# Mutating an antibody Fv against an SCP2 domain protein

The target was an SCP2 domain-containing protein from Alcaligenaceae.

Target sequence: MIDMLWRETLMLKVNTDERLVWRGRHLSTSFLLQVDQAEYVIQISAGRIATVKKGPFPIADWVFALRASEAAWLEFLKPLPKPGFHDVMAMLKLKQLKMEGDLYPLMSHLLYFKDVLASVRRCEVAV

Starting Fv: VH: EVQLVESGGGLVKPGGSLRLSCAASGFTISDYDTHWVRQTPEKRLEWVATIIDEGGYTYFPDSVKGRFTISRDNAKNSLYLQMNSLRAEDTAVYYCARDNYDYDYKRPYGMDVWGQGTTVTVSS VL: DIVMTQTPLSLSVTPGQPASISCKSSQRLDYDIGPIDLNWYLQKPGQSPQLLIYYASKRYSGVPDRFSGSGSGTDFTLKISRVEAEDVGVYYCMQSDDIPLTFGGGTKVEIK

Predicted structure:
Amino acid sequence: MIDMLWRETLMLKVNTDERLVWRGRHLSTSFLLQVDQAEYVIQISAGRIATVKKGPFPIADWVFALRASEAAWLEFLKPLPKPGFHDVMAMLKLKQLKMEGDLYPLMSHLLYFKDVLASVRRCEVAV
Amino acid sequence: EVQLVESGGGLVKPGGSLRLSCAASGFTISDYDTHWVRQTPEKRLEWVATIIDEGGYTYFPDSVKGRFTISRDNAKNSLYLQMNSLRAEDTAVYYCARDNYDYDYKRPYGMDVWGQGTTVTVSS
Amino acid sequence: DIVMTQTPLSLSVTPGQPASISCKSSQRLDYDIGPIDLNWYLQKPGQSPQLLIYYASKRYSGVPDRFSGSGSGTDFTLKISRVEAEDVGVYYCMQSDDIPLTFGGGTKVEIK
């Protein structure tokens, strides 16, 4: 269930991964992750997931947004996604994902965010 | 004057323990990320531990994880390295270092203050 | 772990001549926009390391302008335009992009 992955599993996977938290150790920001009509605001404090809140949100209070369909996110979350779905920049290029807002935190920590979003994948055969 | 001074080095047998101290002066130690870095007899520099100014989170390489603990005492303006289950390969000169802060990028950028080092020898 | 490989292992340089030190990382250090977590340190005989260059190319405060850093991706270079007697020591590159933090093996610079 994708809702459980974003609401609960993400925090556990990220906050127990020392290399990932190190990469984000001086990043504090917030972003919206949208899956079809479902909205999640993710707060990051010093590289750790501090909160994940589920919408709806009458007032936009996030720095940037990542918006895609459930189908796009499900493909992204496969252990071996097809080409164009393995990271958010590829999905953006294929117009399967939209990015909005102040993208500087995302772009200045792009490898961190790629790994954060991929952290809830079940298994990777090629490391 | 900004300064770090290490102490507590010495000779210890394998399996033993030792606690290193690092006294800071001229700056507040809790305002900076701080590190322990050791220099082996072969002159290789090896990172040993970090404590982050914000939140006090700590990080270690696998070679010392579970054996070493880093801490600070803000009232004494001091950094500590507790070393347990010492091995011959832990023999080195141990430096403490301050990671200076870049206010424009809002992140640390490099170890600009180092102590003079304290020698730890682990030998039977 | 990111392995940092320095070449050469040693240099013997006539005073006033240039020197160049290479540092190669086993992974790219510049995936993100913004500063690269690649530093250069000098350890003079009998002293602690001192910071020379940060962000791959920025001189630390008080470092003479004969020192310059450059590079991107996996390839980084420290240059000394005119070596002086006070530049003798061992030079180390270091990355802090990923843990463990790792140093190069060092390059010893001597005056001949």
């Amino acid at each position: 269930m994708i809702d459980m992955l974003w609401r609960e599993t993400l925090m556990l996977k990220v906050n127990t991964d020392e290399r990932l938290v190190w990469r984000g150790r001086h990043l504090s920001t917030s972003f919206l992750l949208q899956v079809d009509q479902a909205e999640y605001v993710i707060q990051i404090s010093a590289g750790r997931i501090a909160t994940v809140k589920k919408g709806p949100f009458p007032i936009a209070d996030w720095v940037f947004a990542l918006r895609a369909s459930e189908a796009a996110w499900l493909e992204f979350l496969k252990p071996l996604p097809k080409p164009g779905f393995h990271d958010v920049m590829a999905m953006l290029k294929l117009k399967q994902l939209k990015m909005e807002g102040d993208l500087y935190p995302l772009m200045s920590h792009l490898l961190y965010f790629k790994d954060v979003l991929a952290s809830v994948r079940r298994c990777e055969v090629a490391v | 004057e900004v300064q770090l001074v290490e102490s507590g080095g010495g000779l210890v047998k394998p399996g033993g323990s030792l606690r290193l101290s690092c006294a800071a002066s001229g700056f507040t130690i809790s305002d900076y990320d701080t590190h322990w870095v050791r220099q082996t007899p072969e002159k290789r520099l090896e990172w040993v531990a970090t404590i982050i100014d914000e939140g006090g989170y700590t990080y270690f390489p696998d070679s010392v994880k579970g054996r070493f603990t880093i801490s600070r005492d803000n009232a004494k303006n001091s950094l500590y390295l507790q070393m347990n289950s010492l091995r011959a390969e832990d023999t080195a000169v141990y430096y403490c270092a301050r990671d200076n802060y870049d206010y424009d990028y809002k992140r640390p950028y490099g170890m600009d203050v180092w102590g003079q080092g304290t020698t730890v020898t682990v030998s039977s | 772990d990111i392995v940092m490989t320095q070449t050469p292992l040693s240099l013997s340089v006539t005073p006033g001549q240039p020197a160049s030190i290479s540092c190669k990382s086993s992974q790219r250090l510049d995936y993100d926009i913004g500063p690269i977590d690649l530093n250069w340190y000098l350890q003079k005989p009998g002293q602690s390391p001192q910071l020379l260059i940060y962000y791959a190319s920025k001189r630390y405060s008080g470092v003479p302008d004969r020192f310059s850093g450059s590079g991107s991706g996996t390839d980084f270079t420290l240059k000394i335009s005119r070596v002086e007697a006070e530049d003798v020591g061992v030079y180390y590159c270091m990355q802090s992009d990923d843990i463990p933090l790792t140093f190069g093996g060092g390059t010893k610079v001597e005056i001949k």

HC and LC mark the antibody's heavy and light chains, each numbered sequentially rather than by an antibody scheme. The site on the target comprised an arginine-rich helix and loop from E18 to H26, with W22 in the middle, a strand around R48, and a patch from Y104 to L111. All structures and outcomes here were model predictions, and none was tested experimentally.

## The rim of the site and target W22

In round 1, HC Y57E with LC D32L gave an interface predicted to be less stable than the starting one. HC E57 traded the tyrosine's packing against target R48 for a salt bridge. LC D32 had hydrogen-bonded to the backbone of target L110 and L111, whereas leucine merely rested against L110. Neighbouring LC I33 also lost its backbone hydrogen bond to target M107 and its packing against Y104 and S108, suggesting that a polar residue at LC 32 helped seat the loop.

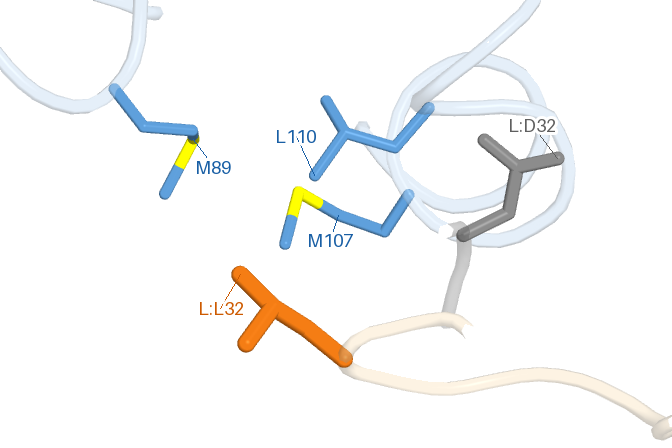
LC D32L near target M89, M107 and L110, with the old binder laid onto the new pose (old side chain gray, new one orange, target residues blue). In every panel, a dashed line is a polar contact in that particular model; the text goes by what most predictions agree on, which may be fewer bonds.

In round 2, the modelled affinity of the HC Y59V and LC L101Y variant seemed lower than that of the start. Both positions still lay against target W22, and LC Y101 added hydrogen bonds to target W22 and R25. HC I52 and Y57 gained contacts too, but LC S96 lost its backbone hydrogen bond to target W22, and LC I99 left target E18. The rearrangement may have cost more than the new contacts returned.

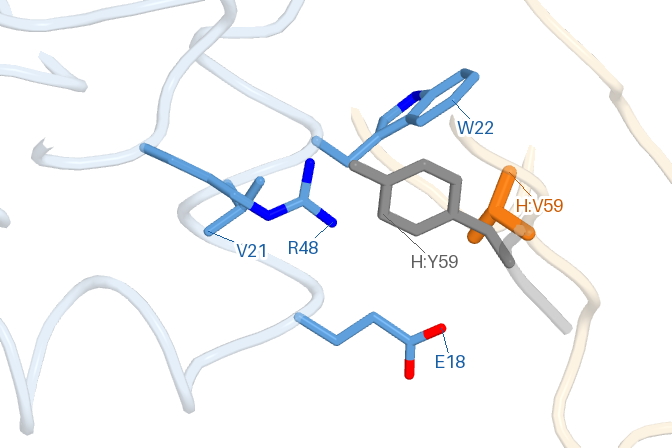
HC Y59V beside target E18, V21, W22 and R48.

Round 3, HC D33T with HC Y57E, was expected to leave the strength of the complex about unchanged, and the starting design was kept. Threonine gave up the hydrogen bond from HC D33 to target H26, while HC E57 both lay along target R48 and formed a salt bridge with it. A loss and a gain may have cancelled, or neither mattered much.

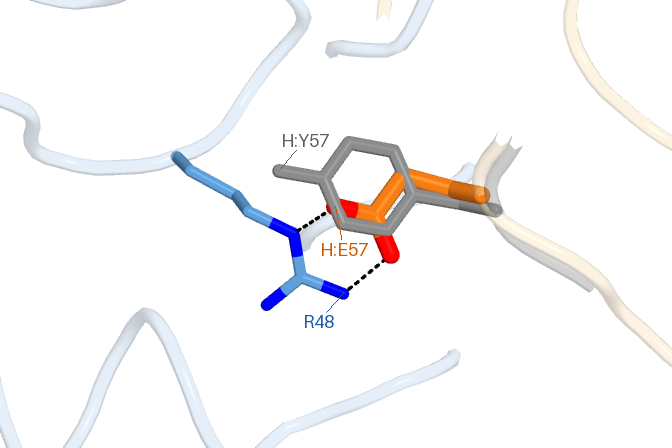
HC Y57E beside target R48.

For round 4, the HC T50W and HC D53S variant was built from the starting design and was computed to be the weaker binder. HC T50 had sat against target W22, and tryptophan reached R25 as well. Serine at HC 53 lost only a faint contact with target H26. These contacts did not explain the decline.

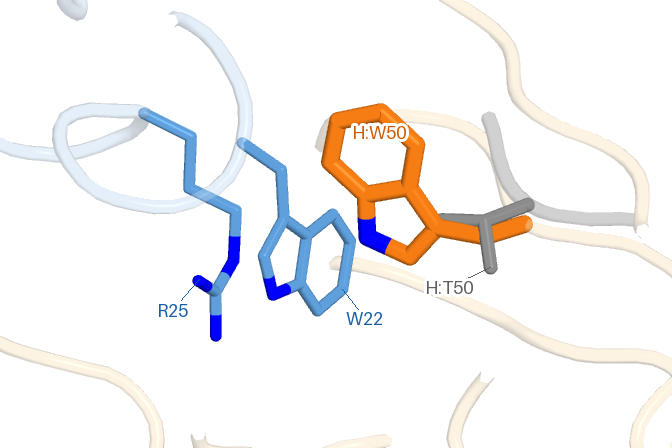
HC T50W with target W22 and R25.

## CDR-H3 and CDR-L1

Against the start, round 5's HC K106T with LC Y31F likely lost on predicted binding. HC 106 grazed target H26 before and after, and either ring at LC 31 lay against target L111. A positive charge and the tyrosine hydroxyl were gone, but the contacts offered no clear cause.

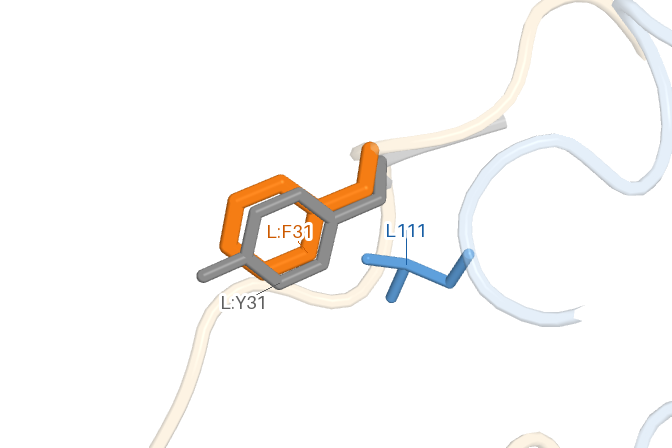
LC Y31F next to target L111.

In round 6, the modelled interface after HC P108S and LC I33M was plausibly more stable, and this became the best design so far. Serine touched target H26 more lightly than proline had. LC M33 kept the packing against target Y104 and M107 and the backbone hydrogen bond to M107, while letting go of target S108. Flexible methionine may have fitted this hydrophobic patch better than branched isoleucine, though neither mutation was tested alone.

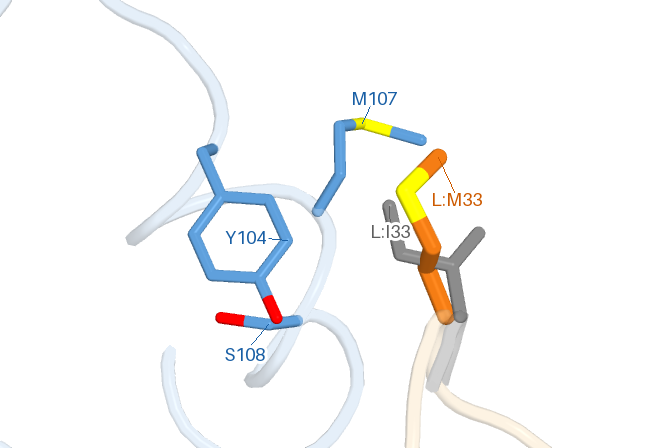
LC I33M among target Y104, M107 and S108.

## The arginine-rich helix and the patch around target M107

In round 7, the predicted affinity of the HC Y59M and LC D98G variant appeared lower than that of the best design so far. HC 59 stayed against target W22 but exchanged E18 for V21. Glycine removed the salt bridge from LC D98 to target R19, and a new one between LC D97 and target R23 apparently did not make up for the changes.

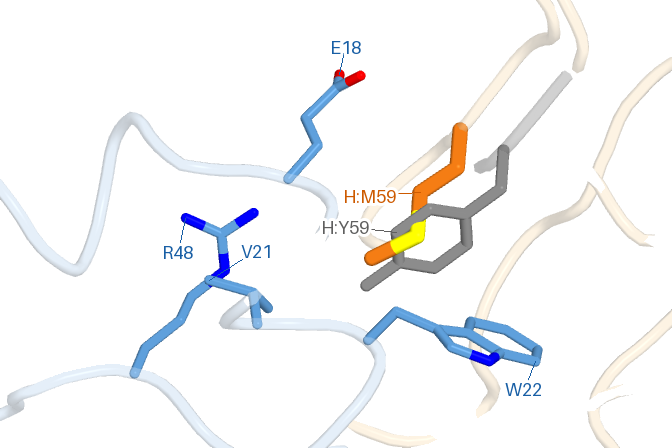
HC Y59M with target E18, V21, W22 and R48.

Round 8, LC D32L with LC M33L, was expected to weaken the complex. LC L32 only brushed target M107, having lost the packing against S108 and H109 and the hydrogen bonds to L110 and L111. LC L33 still covered the hydrophobic patch but lacked the backbone bond to target M107. As in round 1, a side chain unable to hydrogen-bond seemed a poor partner for exposed backbone.

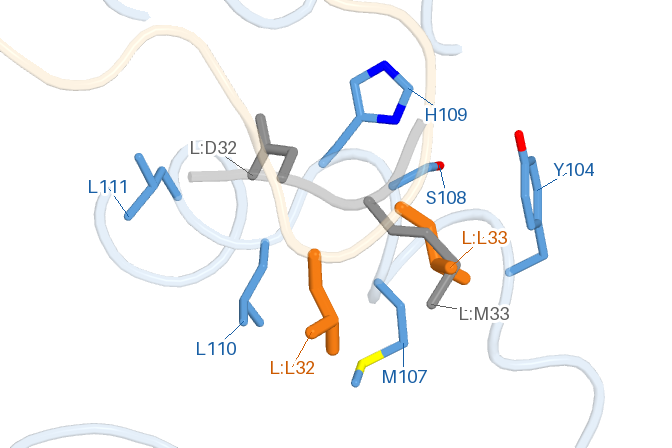
LC D32L and LC M33L facing target Y104 and M107 through L111.

Built from the best design so far, round 9's HC T50V and LC D98I variant was the weaker binder in the model. Valine turned a marginal contact with target W22 into closer packing. Isoleucine lost the salt bridge to target R19 and only skimmed R19, W22 and R23. Together with round 7, this suggested that the basic helix favored an acid at LC 98.

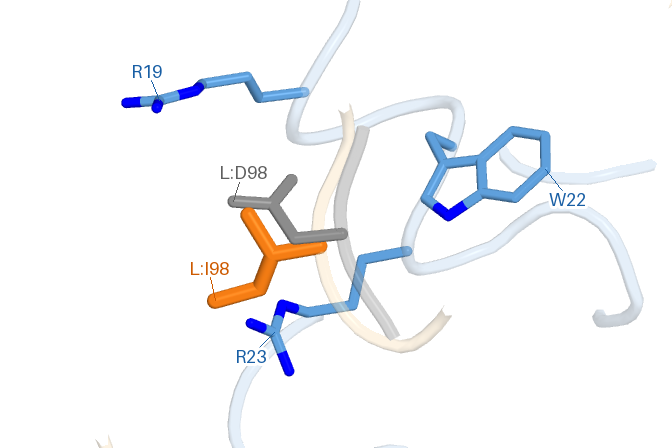
LC D98I near target R19, W22 and R23.

In round 10, LC D32L with LC I99V was predicted to lose heavily on binding against the best design so far. Leucine again forfeited the hydrogen bonds to target L110 and L111, settling against M107. The shorter LC V99 kept its packing against target R19 and W22 but lost E18 and a backbone hydrogen bond to R19. Loosening both light-chain loops at once could account for the size of the drop.

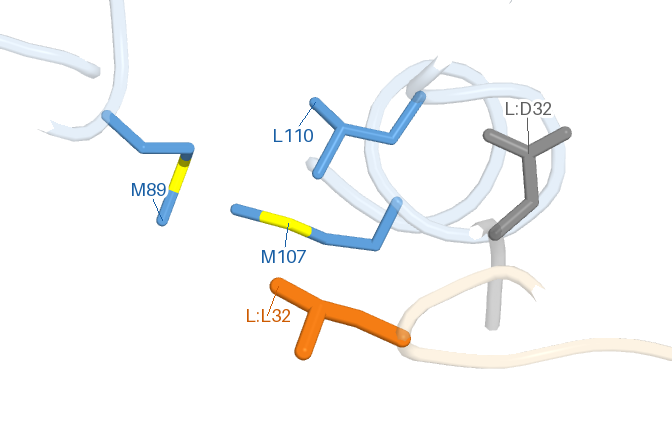
LC D32L near target M89, M107 and L110, with the old binder laid onto the new pose.

## The loop at target R25 and H26, and the light-chain contacts

After HC K106E and HC R107P in round 11, the computed interface was far less stable. HC K106 had grazed target H26, and HC R107 had lain against it despite the nearby like charge of target R25. Neither replacement held a steady contact, although HC D33 gained a hydrogen bond to target H26 and HC I52 met R25. Relief of the repulsion was evidently not enough, perhaps because proline distorted CDR-H3.

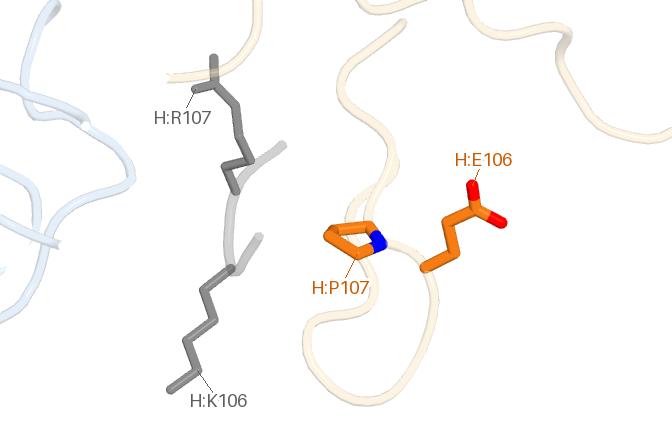
HC R107P and HC K106E, with the old binder laid onto the new pose and no target residue near enough to draw.

In round 12, the LC D32N and LC D97G variant seemed higher in predicted affinity, and both mutations were carried forward with those of round 6. Asparagine kept the aspartate's contacts and added a hydrogen bond to the backbone of target S108, plausibly because an amide can donate as well as accept. LC 97 remained peripheral. Elsewhere, LC Y31 reached target L110 and LC D98 gained a salt bridge to target R23, while LC D37 lost one to target R25. The contributions of the two mutations could not be separated.

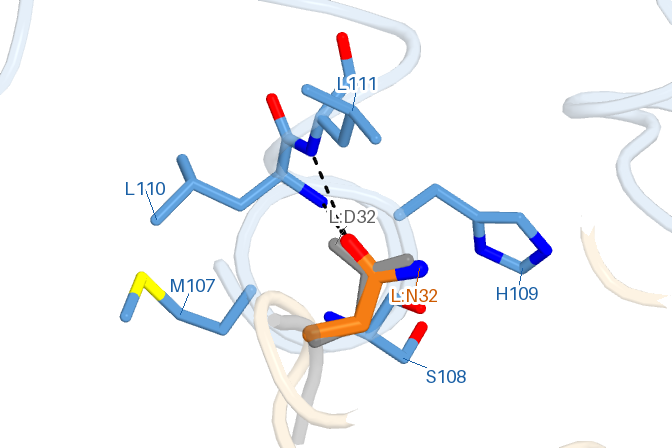
LC D32N alongside target M107, S108, H109, L110 and L111.

Round 13, HC S108H with LC I99G, was expected to weaken the complex greatly. HC S108 by then made a backbone hydrogen bond to target H26, and histidine preserved it. LC I99 had covered target E18, R19 and W22, whereas glycine scarcely reached the helix, and nearby HC Y59 shifted from target E18 to V21. Lost hydrophobic bulk at LC 99 was the likelier cause, in keeping with round 10.

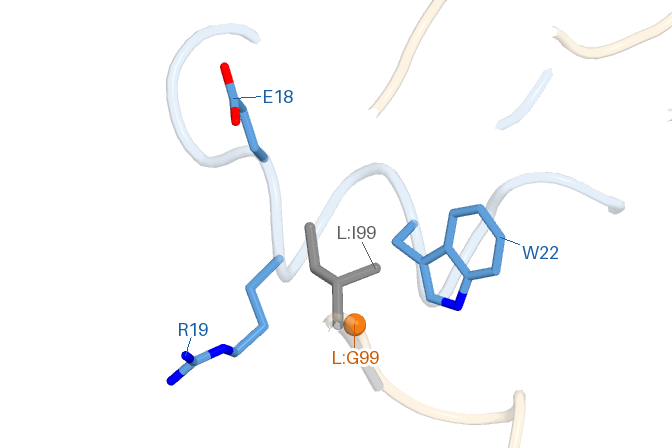
LC I99G opposite target E18, R19 and W22.

For round 14, the HC D33E and HC Y103E variant was built from the best design so far, and replaced it as the stronger predicted binder. HC D33 had been only just touching target H26. Glutamate, one methylene longer, hydrogen-bonded to H26 and lay against target R25 in a salt bridge. The like-charge approach of HC R107 to target R25 disappeared, as did the contact of LC Y31 with target L110. HC 103 had no steady contact either way, so HC E33 was the more evident explanation, though extra negative charge near a basic site might also have helped.

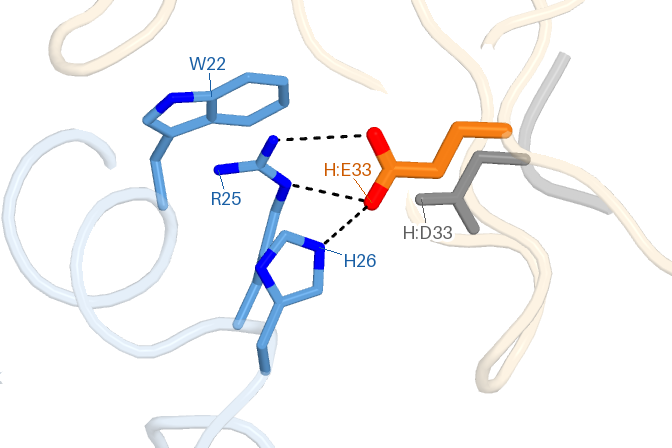
HC D33E with target W22, R25 and H26.

## The whole interface

The best design overall came from round 14 and carried HC D33E, Y103E and P108S with LC D32N, I33M and D97G. It was predicted to bind far better than the start, with a confidently modelled interface.

Final Fv: VH: EVQLVESGGGLVKPGGSLRLSCAASGFTISDYETHWVRQTPEKRLEWVATIIDEGGYTYFPDSVKGRFTISRDNAKNSLYLQMNSLRAEDTAVYYCARDNYDEDYKRSYGMDVWGQGTTVTVSS VL: DIVMTQTPLSLSVTPGQPASISCKSSQRLDYNMGPIDLNWYLQKPGQSPQLLIYYASKRYSGVPDRFSGSGSGTDFTLKISRVEAEDVGVYYCMQSGDIPLTFGGGTKVEIK

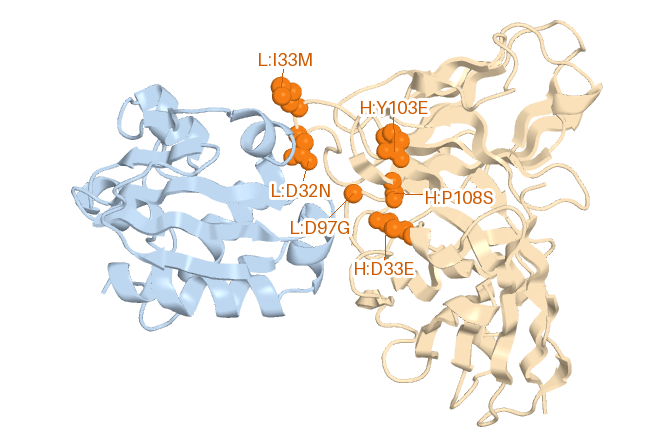
The final complex, with the target pale blue, the binder pale orange and side chains that differ from the start as orange spheres.

Because mutations came in pairs, the preferences at single positions remained inferences. The predictions favored acids facing the target's arginines, with HC E33 at R25 and LC D98 at R19 and R23, while HC K65 stayed paired with target E18. Around target W22, they favored keeping the fit of HC T50, HC Y59, LC I99 and LC L101, along with the backbone hydrogen bond from LC S96. At the target's Y104 to L111 patch, they favored tyrosine at LC 31, a small hydrogen-bonding residue such as asparagine at LC 32, and a flexible hydrophobic one at LC 33.

Predicted binding fell in variants with leucine at LC 32, no acid at LC 98, a smaller residue at LC 99, bulky aromatics at HC 50 or LC 101, no ring at HC 59, or glutamate and proline at HC 106 and 107.